Target: flagellar protein FliS from *Sporosarcina*.

Target sequence: MYIKRAIEVYQTTASTTTPTIDSIIQLLNEMSSLLSETQATTERVANPDVTEPLKKLQYVLFELMGVVDQRSEEGKRLVLQYVVINQSLLTVQLHKYYELLPEIREQLDQLAEAWSEARQNQRRERFTTNSL

Starting binder, a 73-residue minibinder: SEKQILINFIEAYKELIEKIDDAKEKLELLELFLKFLKIFLKISDDEEVKKIVREAEKDVEEAMKEVKEEIEQ

This is the structural model for those sequences.
Amino acid sequence: MYIKRAIEVYQTTASTTTPTIDSIIQLLNEMSSLLSETQATTERVANPDVTEPLKKLQYVLFELMGVVDQRSEEGKRLVLQYVVINQSLLTVQLHKYYELLPEIREQLDQLAEAWSEARQNQRRERFTTNSL
Amino acid sequence: SEKQILINFIEAYKELIEKIDDAKEKLELLELFLKFLKIFLKISDDEEVKKIVREAEKDVEEAMKEVKEEIEQ
Repeated sequence: MYIKRAIEVYQTTASTTTPTIDSIIQLLNEMSSLLSETQATTERVANPDVTEPLKKLQYVLFELMGVVDQRSEEGKRLVLQYVVINQSLLTVQLHKYYELLPEIREQLDQLAEAWSEARQNQRRERFTTNSL
Repeated sequence: SEKQILINFIEAYKELIEKIDDAKEKLELLELFLKFLKIFLKISDDEEVKKIVREAEKDVEEAMKEVKEEIEQ
């Protein structure tokens, strides 16, 4: 619920230099895909090196935090969710807790679905108002 | 709590940076860490949290300065 409100606030405050909702969904799906590849590597290789893929994910998480309206309570909670995800990535990198990777992927997939739902609601609202 | 999340986050980044031997990679992580700290400063209304963040920013900026000097030598 709070994720949908945070996304709605983003839609009302986005500037021309801010990524589109489609770009955010694509980033989240690419993150989930990269994490899936990383998980497969950890299952096939005894001492996998996950530094580069996890570092890339942390940079993308920072960028995603930047598009949130951080002034609203809903936006602050979304930023904290991204921080918790980032900390889970650090835990995997530092302590090799690879069992966290499926949980992180699920959280990213849920975020992508929330943005997709917000996009569909926005299109419905524009169609309705433009018909008037 | 927000305070405990922040403390855990700061400690995890410090531990990761300490494990990095390469000065350029260490600088990249310090820069990323500083970016996250600035977000925490913007979103928090808790003065104790802000104090923790400002102290961490100072430490990170000092570490970045030291690492930059190592790279230039």

Every structure and every outcome described here was computed, not measured; no experiment has yet tested them.

## Variant 1: Leu32Asp

Leu32 sits on the binder's second helix, where it rested against Gln58 and Tyr59 of the target. This substitution exchanged a greasy side chain for a negatively charged one.

A large predicted loss followed, and the parent stayed as it was. The model could not place the variant reliably, so no new contacts can be read. A likely reason is that a charge is poorly suited to a spot where leucine had met the ring of Tyr59.

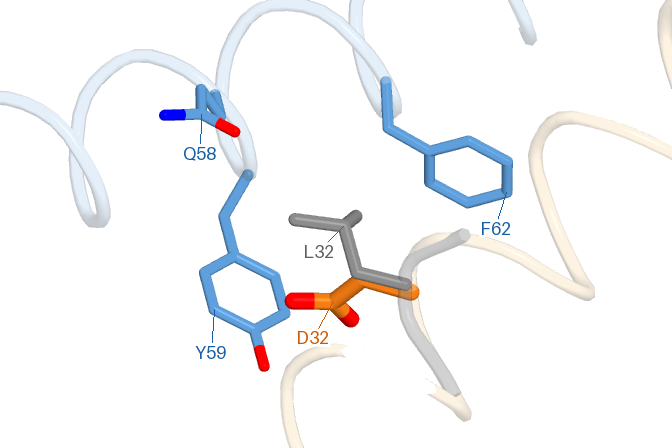
Leu32Asp laid onto the parent's pose, with the old side chain in gray, the new one in orange and target residues Gln58, Tyr59 and Phe62 in blue. Dashes in these pictures mark polar contacts in a single prediction; only those that persist from model to model count as bonds in the text.

## Variant 2: Lys35Val

Lys35, also on helix 2, lay along the target's Phe62. Valine is shorter, uncharged and greasy.

The substitution is predicted to weaken binding severely, so lysine was kept. Again the pose was too uncertain to interpret. Valine cannot offer the polar group that lysine had, which may matter here, although the contacts alone do not prove it.

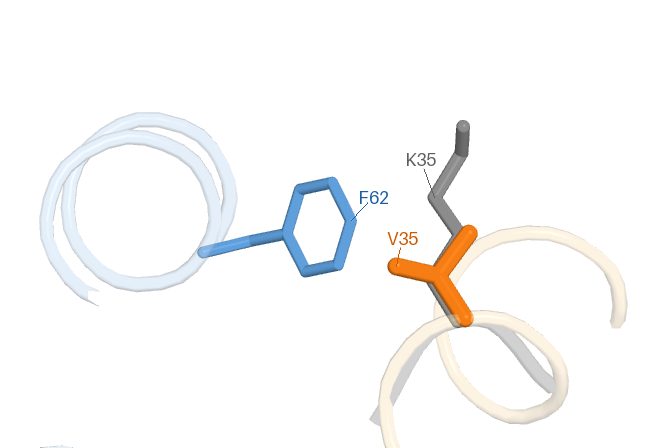
Lys35Val laid onto the parent's pose, beside target residue Phe62.

## Variant 3: Ile5Leu

Ile5 is near the start of helix 1 and made only light contact with Val83, Val84 and Gln87 of the target. Leucine has the same atoms arranged in a different branching pattern.

Predicted affinity decreased, and isoleucine remained. No dependable pose came out. Since size and greasiness are matched, side-chain shape is the probable difference.

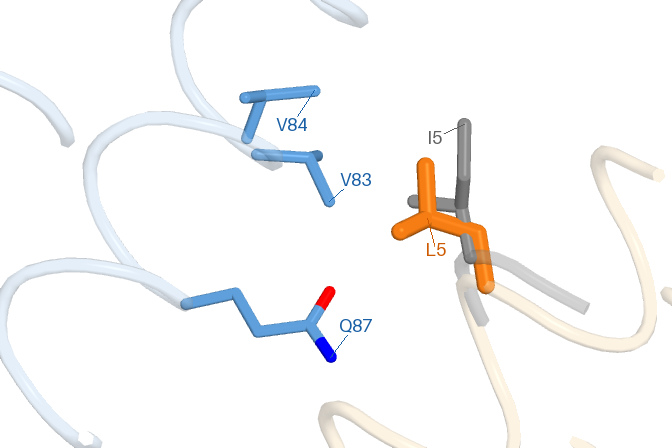
Ile5Leu near target residues Val83, Val84 and Gln87.

## Variant 4: Lys35Asn

This variant returned to position 35, where the parent's lysine lay against Phe62. Asparagine is shorter than lysine and neutral, but still polar.

The result was a predicted gain, and Asn35 was carried forward. It kept the contact with Phe62, while Glu2 and Leu6 of the binder now reached Leu80, and Ile5 settled on Val83. The binder's Tyr13 lost its hydrogen bond to Gln58. A compact polar side chain seems to suit this place better than either lysine or valine.

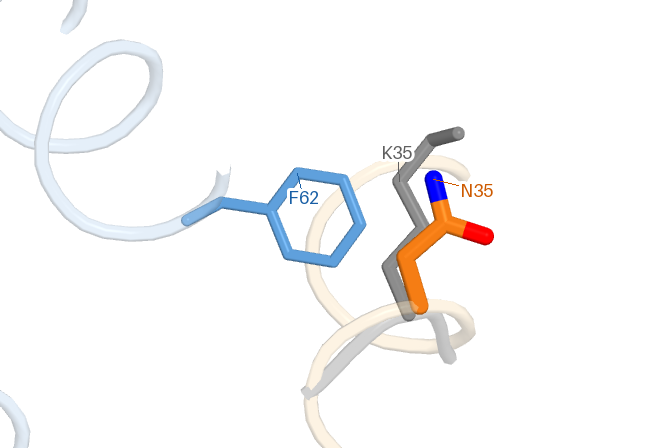
Lys35Asn beside target residue Phe62.

## Variant 5: Lys19Arg, Glu25Ala and Glu28Asp

Three substitutions came together. On helix 1, Lys19 touched Leu94. On helix 2, Glu25 lay loosely near Thr51 and Lys55, and Glu28 formed a salt bridge with Lys55.

The combination is predicted to destabilize the complex badly, and none of it was kept. Without a reliable pose, the loss cannot be assigned to one change. Less negative charge near Lys55, through Glu25Ala, is one possible contributor.

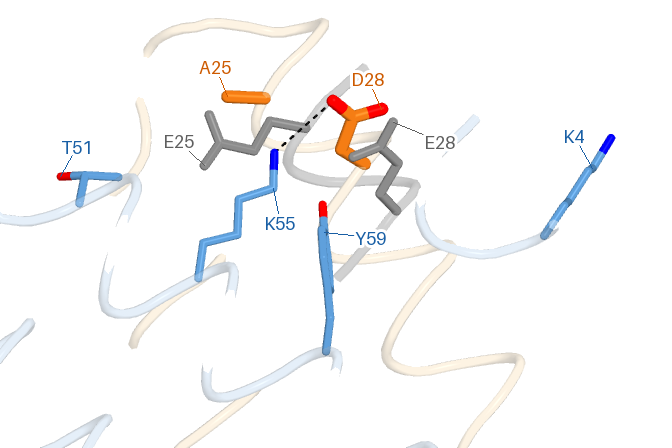
Glu28Asp and Glu25Ala, with target residues Lys4, Thr51, Lys55 and Tyr59.

## Variant 6: Glu15Val, Glu25Asn and Leu29Val

Glu15 on helix 1 contacted Leu94. On helix 2, Glu25 was loosely placed near Thr51 and Lys55, and Leu29 lay against Lys55. The substitutions removed two negative charges and shortened one greasy side chain.

Together they brought a large predicted loss, leaving the parent unchanged. The modelled placement was unreliable, and the three effects cannot be separated.

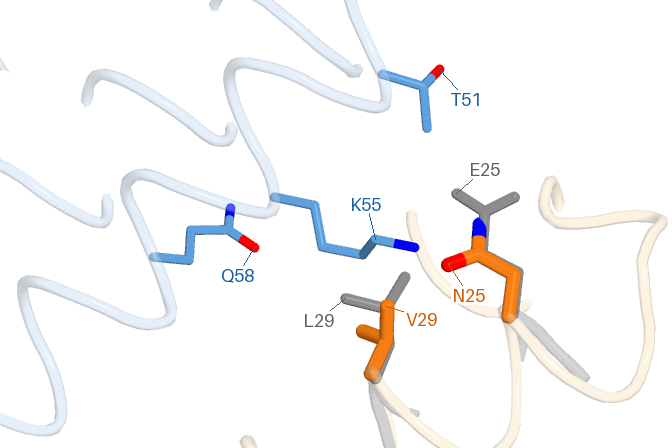
Glu25Asn and Leu29Val laid onto the parent's pose, near target residues Thr51, Lys55 and Gln58.

## Variant 7: Glu2Asn, Leu29Phe and Phe36Leu

Glu2, at the start of helix 1, touched Leu80. On helix 2, Leu29 covered Lys55, and Phe36 reached Phe62, Met65 and Asn86.

This trio is predicted to be harmful, and it was dropped. Asn2 and Phe29 preserved the earlier contacts, but Leu36 no longer reached Asn86. Elsewhere, Ile5 lost Val83, Leu32 lost Gln58 and Asn35 lost Phe62, though Tyr13 gained Phe62. The smaller, non-aromatic side chain at 36 may have contributed, but the combination does not isolate it.

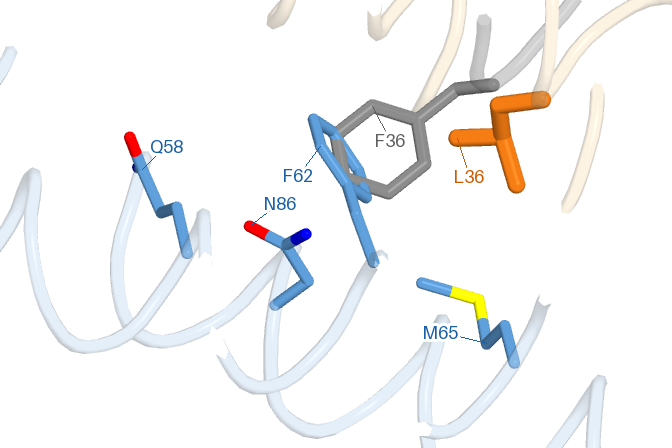
Phe36Leu among target residues Gln58, Phe62, Met65 and Asn86.

## Variant 8: Glu28Phe

Here Glu28, the partner of Lys55 in a salt bridge, was replaced alone by a bulky, uncharged aromatic residue.

Predicted affinity decreased sharply, so glutamate stayed. The new pose was not trustworthy, but phenylalanine has no charge with which to answer Lys55, and that is the likely cause.

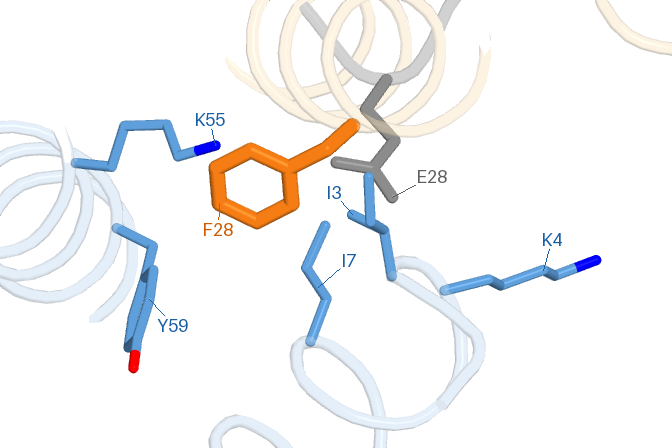
Glu28Phe near target residues Ile3, Lys4, Ile7, Lys55 and Tyr59.

## Variant 9: Glu25Asp

Glu25 had only loose contact with Thr51 and Lys55. Aspartate keeps the negative charge on a shorter side chain.

The substitution is predicted to be harmless, with no real change in rank, and it was not adopted. Asp25 formed a salt bridge with Lys55 but also lay close to Glu52, which carries the same charge. Tyr13 regained its hydrogen bond to Gln58. Attraction and repulsion may roughly have offset each other.

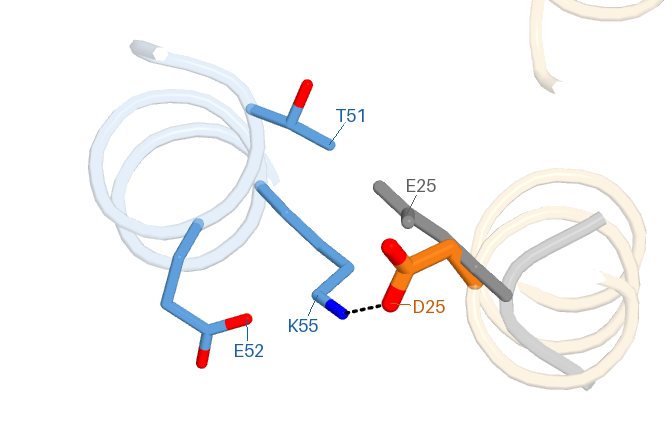
Glu25Asp near target residues Thr51, Glu52 and Lys55.

## Variant 10: Asn8Met

Asn8, on helix 1, only grazed the target's Gln87. Methionine is longer and greasy.

A large predicted loss kept asparagine in place. No clear pose emerged, but exchanging a polar side chain for a greasy one beside polar Gln87 is a plausible reason.

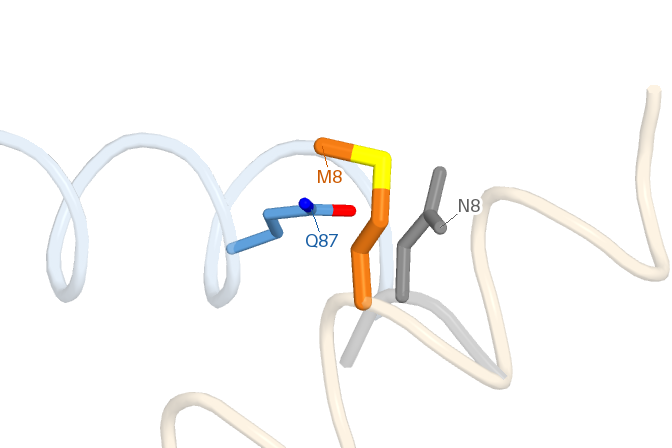
Asn8Met near target residue Gln87.

## Variant 11: Ile5Met

In the current parent, Ile5 nestled against Val83 and Val84. Methionine is also greasy, but longer and unbranched.

This substitution is predicted to weaken binding strongly, and Ile5 was retained. The pose could not be trusted. With leucine also disfavored here, the shape of isoleucine appears to matter as well as its greasiness.

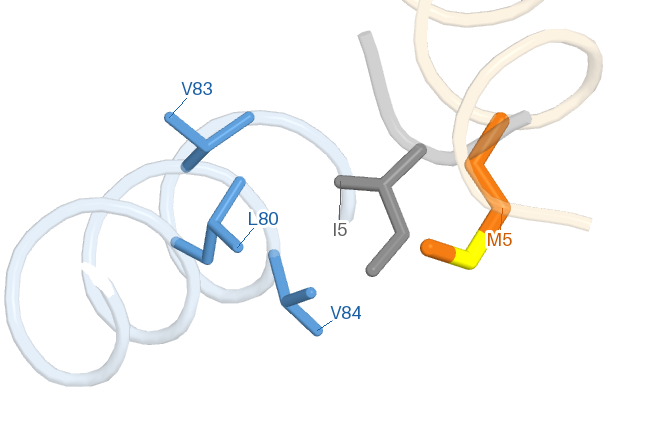
Ile5Met laid onto the parent's pose, with target residues Leu80, Val83 and Val84.

## Variant 12: Glu2Asp, Leu32Val and Asn35Gln

Glu2 touched Leu80, Leu32 spanned Gln58, Tyr59 and Phe62, and Asn35 lay on Phe62. Two side chains became shorter and one longer, with charge and polarity preserved.

The set gave a predicted loss and was not carried forward. There was no reliable pose, so the contacts cannot show which of the three changes mattered.

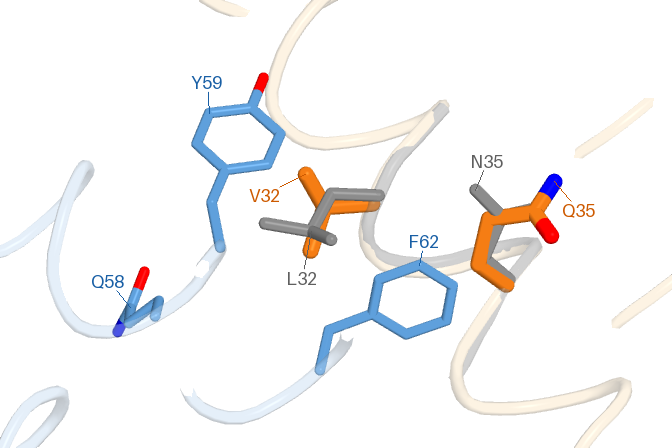
Leu32Val and Asn35Gln near target residues Gln58, Tyr59 and Phe62.

## Variant 13: Phe40Tyr

Phe40 on helix 2 sat against Val83. Tyrosine keeps the ring and adds a hydroxyl group.

The complex is predicted to be destabilized, and phenylalanine was kept. Tyr40 held Val83 and added Met65, Phe9 gained Phe62, and Asn35 exchanged its contact with Phe62 for a hydrogen bond to Glu63. Leu6 lost Leu80. The added polar group may be unwelcome between greasy residues, despite the extra contact.

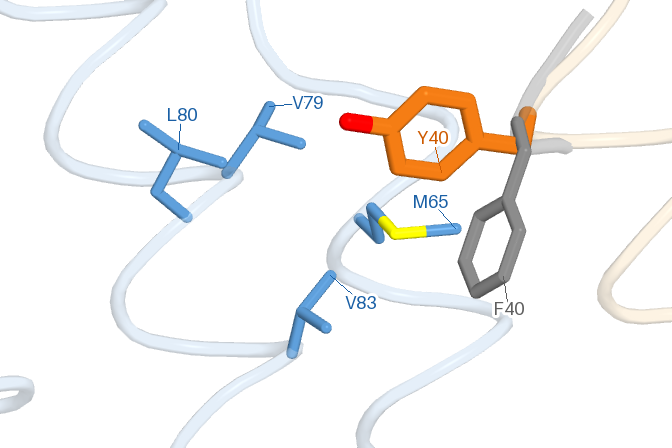
Phe40Tyr, with the old binder laid onto the new pose, near target residues Met65, Val79, Leu80 and Val83.

## Variant 14: Leu29Gln, Phe36Leu and Asp45Glu

Leu29 lay on Lys55, and Phe36 met Phe62, Met65 and Asn86. Asp45, in the loop after helix 2, came only loosely near Lys76.

Together these are predicted to be harmful, and the parent held. Glu45 did form a salt bridge with Lys76, but Gln29 kept only a faint contact, with Gln58, and Leu36 again missed Asn86. Ile5, Phe9 and Lys19 also lost contacts with Val84, Leu90 and Leu94, respectively. The reduced greasy contact may outweigh the new charge pair.

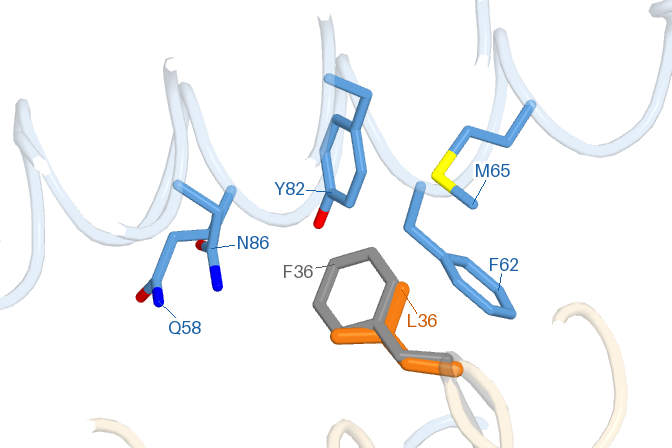
Phe36Leu among target residues Gln58, Phe62, Met65, Tyr82 and Asn86.

## Variant 15: Ala12Ser

Ala12, midway along helix 1, lightly touched Leu90 and Leu94. Serine is nearly as small but carries a hydroxyl group.

Predicted affinity increased, and Ser12 joined the parent. It made a hydrogen bond to Gln87 and rested on Leu90. A small polar side chain that can satisfy Gln87 probably explains the gain.

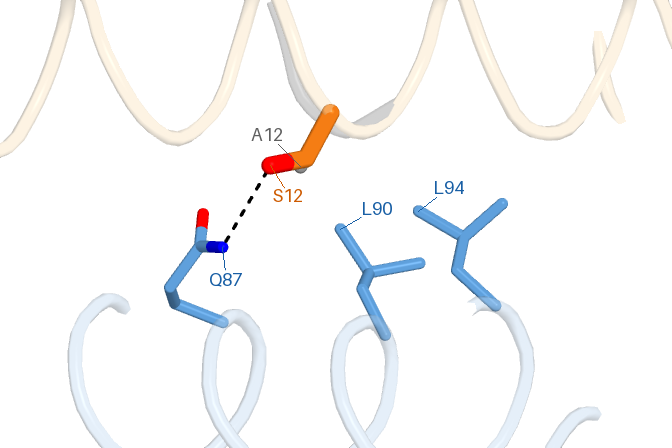
Ala12Ser near target residues Gln87, Leu90 and Leu94.

## Variant 16: Glu28Ala

Glu28 still held its salt bridge with Lys55. Alanine removes both the charge and most of the side chain.

The outcome was a large predicted loss, and Glu28 remained. The pose was unreliable, but the result matches that of phenylalanine: both lack the negative charge.

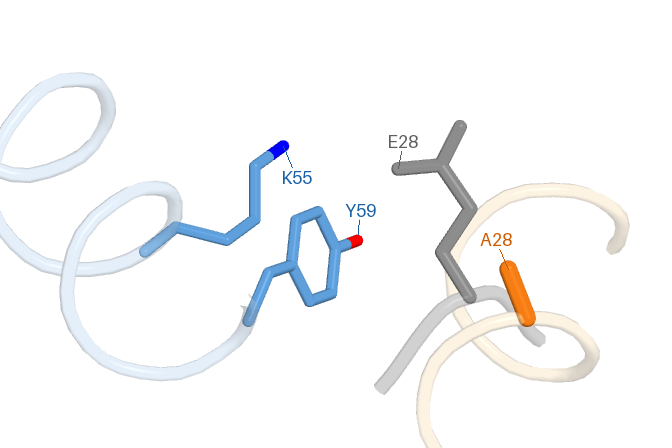
Glu28Ala near target residues Lys55 and Tyr59.

## Variant 17: Glu28Asp, Ile43Val and Asp45Glu

Glu28 paired with Lys55, and Asp45 with Lys76. Ile43, near the end of helix 2, lay among Gln70, Lys76, Val79 and Leu80. Both charges were kept but their reach altered, while Ile43 lost some bulk.

The combination is predicted to weaken binding greatly, so all three parent residues stayed. No usable pose was obtained, and the blame cannot be divided.

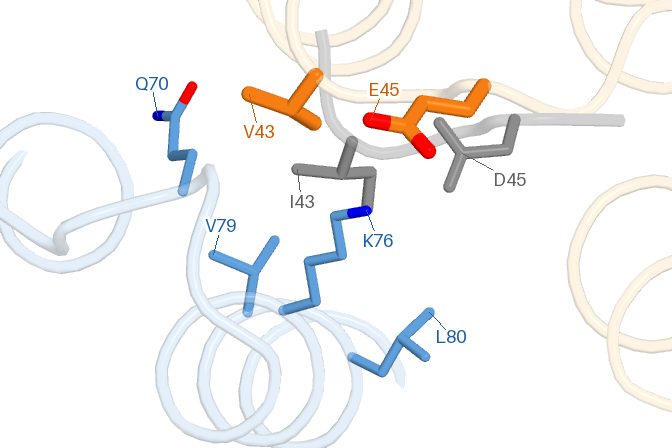
Ile43Val and Asp45Glu laid onto the parent's pose, near target residues Gln70, Lys76, Val79 and Leu80.

## Variant 18: Glu25Asp

The same substitution as in Variant 9 was now made in a parent containing Ser12. Glu25 touched only Thr51, and weakly.

This time it is predicted to strengthen binding, and Asp25 was carried forward. It formed a salt bridge with Lys55; Phe36 gained Gln58, while Leu32 lost Phe62. The charge pair may help, but it also appeared in the earlier neutral result, so the contacts do not fully explain the difference.

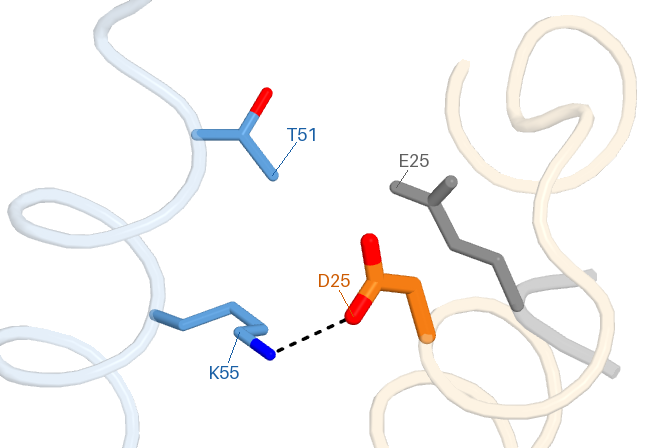
Glu25Asp near target residues Thr51 and Lys55.

## Variant 19: Glu15Arg, Leu29Tyr and Lys42Ser

Glu15 touched Leu94, Leu29 covered Lys55, and Lys42, late on helix 2, came loosely near Gln70.

The trio brought a predicted gain, and all three substitutions were adopted. Arg15 kept Leu94; Tyr29 reached Thr51 and Lys55 and hydrogen-bonded to Gln93; Ser42 hydrogen-bonded to Gln70. Asp45 now also lay near like-charged Glu73. The new polar contacts may account for the gain, but no single substitution can claim it.

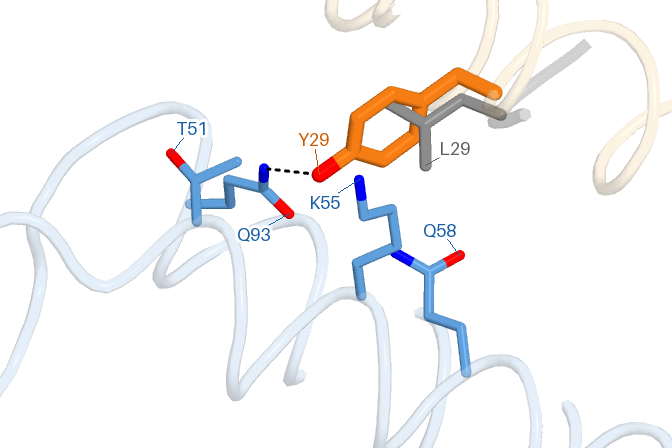
Leu29Tyr near target residues Thr51, Lys55, Gln58 and Gln93.

## The final design and what this target favors

The last variant is the overall best, with a predicted affinity far above that of the starting binder. It carries Ser12, Arg15, Asp25, Tyr29, Asn35 and Ser42.

Final binder: SEKQILINFIESYKRLIEKIDDAKDKLEYLELFLNFLKIFLSISDDEEVKKIVREAEKDVEEAMKEVKEEIEQ

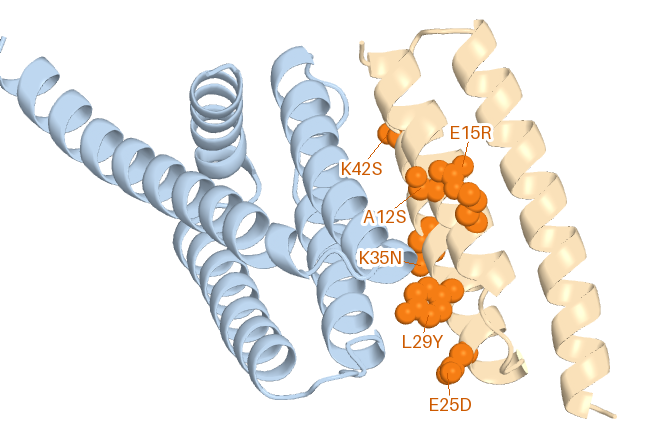
The whole final complex, with the target in pale blue, the binder in pale orange and the side chains that differ from the start as orange spheres.

The predictions favor a two-helix binder with a greasy core and well-matched polar groups around it. On helix 1, position 5 wants isoleucine; leucine and methionine both fared worse. Phe9 and Leu16 make broad contacts but were never varied. Position 12 favors a small polar side chain facing Gln87, and Asn8 is best not made greasy.

On helix 2, position 28 needs a negative charge for Lys55, and glutamate is the safe choice, since aspartate was tried only within losing combinations. Aspartate at 25 ranged from neutral to helpful. Position 32 should stay greasy and uncharged, with leucine preferred. Position 35 favors asparagine against Phe62 over lysine or valine. Phenylalanine is favored at 40, and probably at 36, where leucine appeared only in losing combinations. Tyrosine at 29, arginine at 15 and serine at 42 look promising as a set, though their separate contributions are unknown. Ile43 and Asp45 are best left alone for now, as their changes were never tested singly.

Above all, the predictions advise against placing a charge in the greasy contacts or leaving Lys55 without its glutamate partner.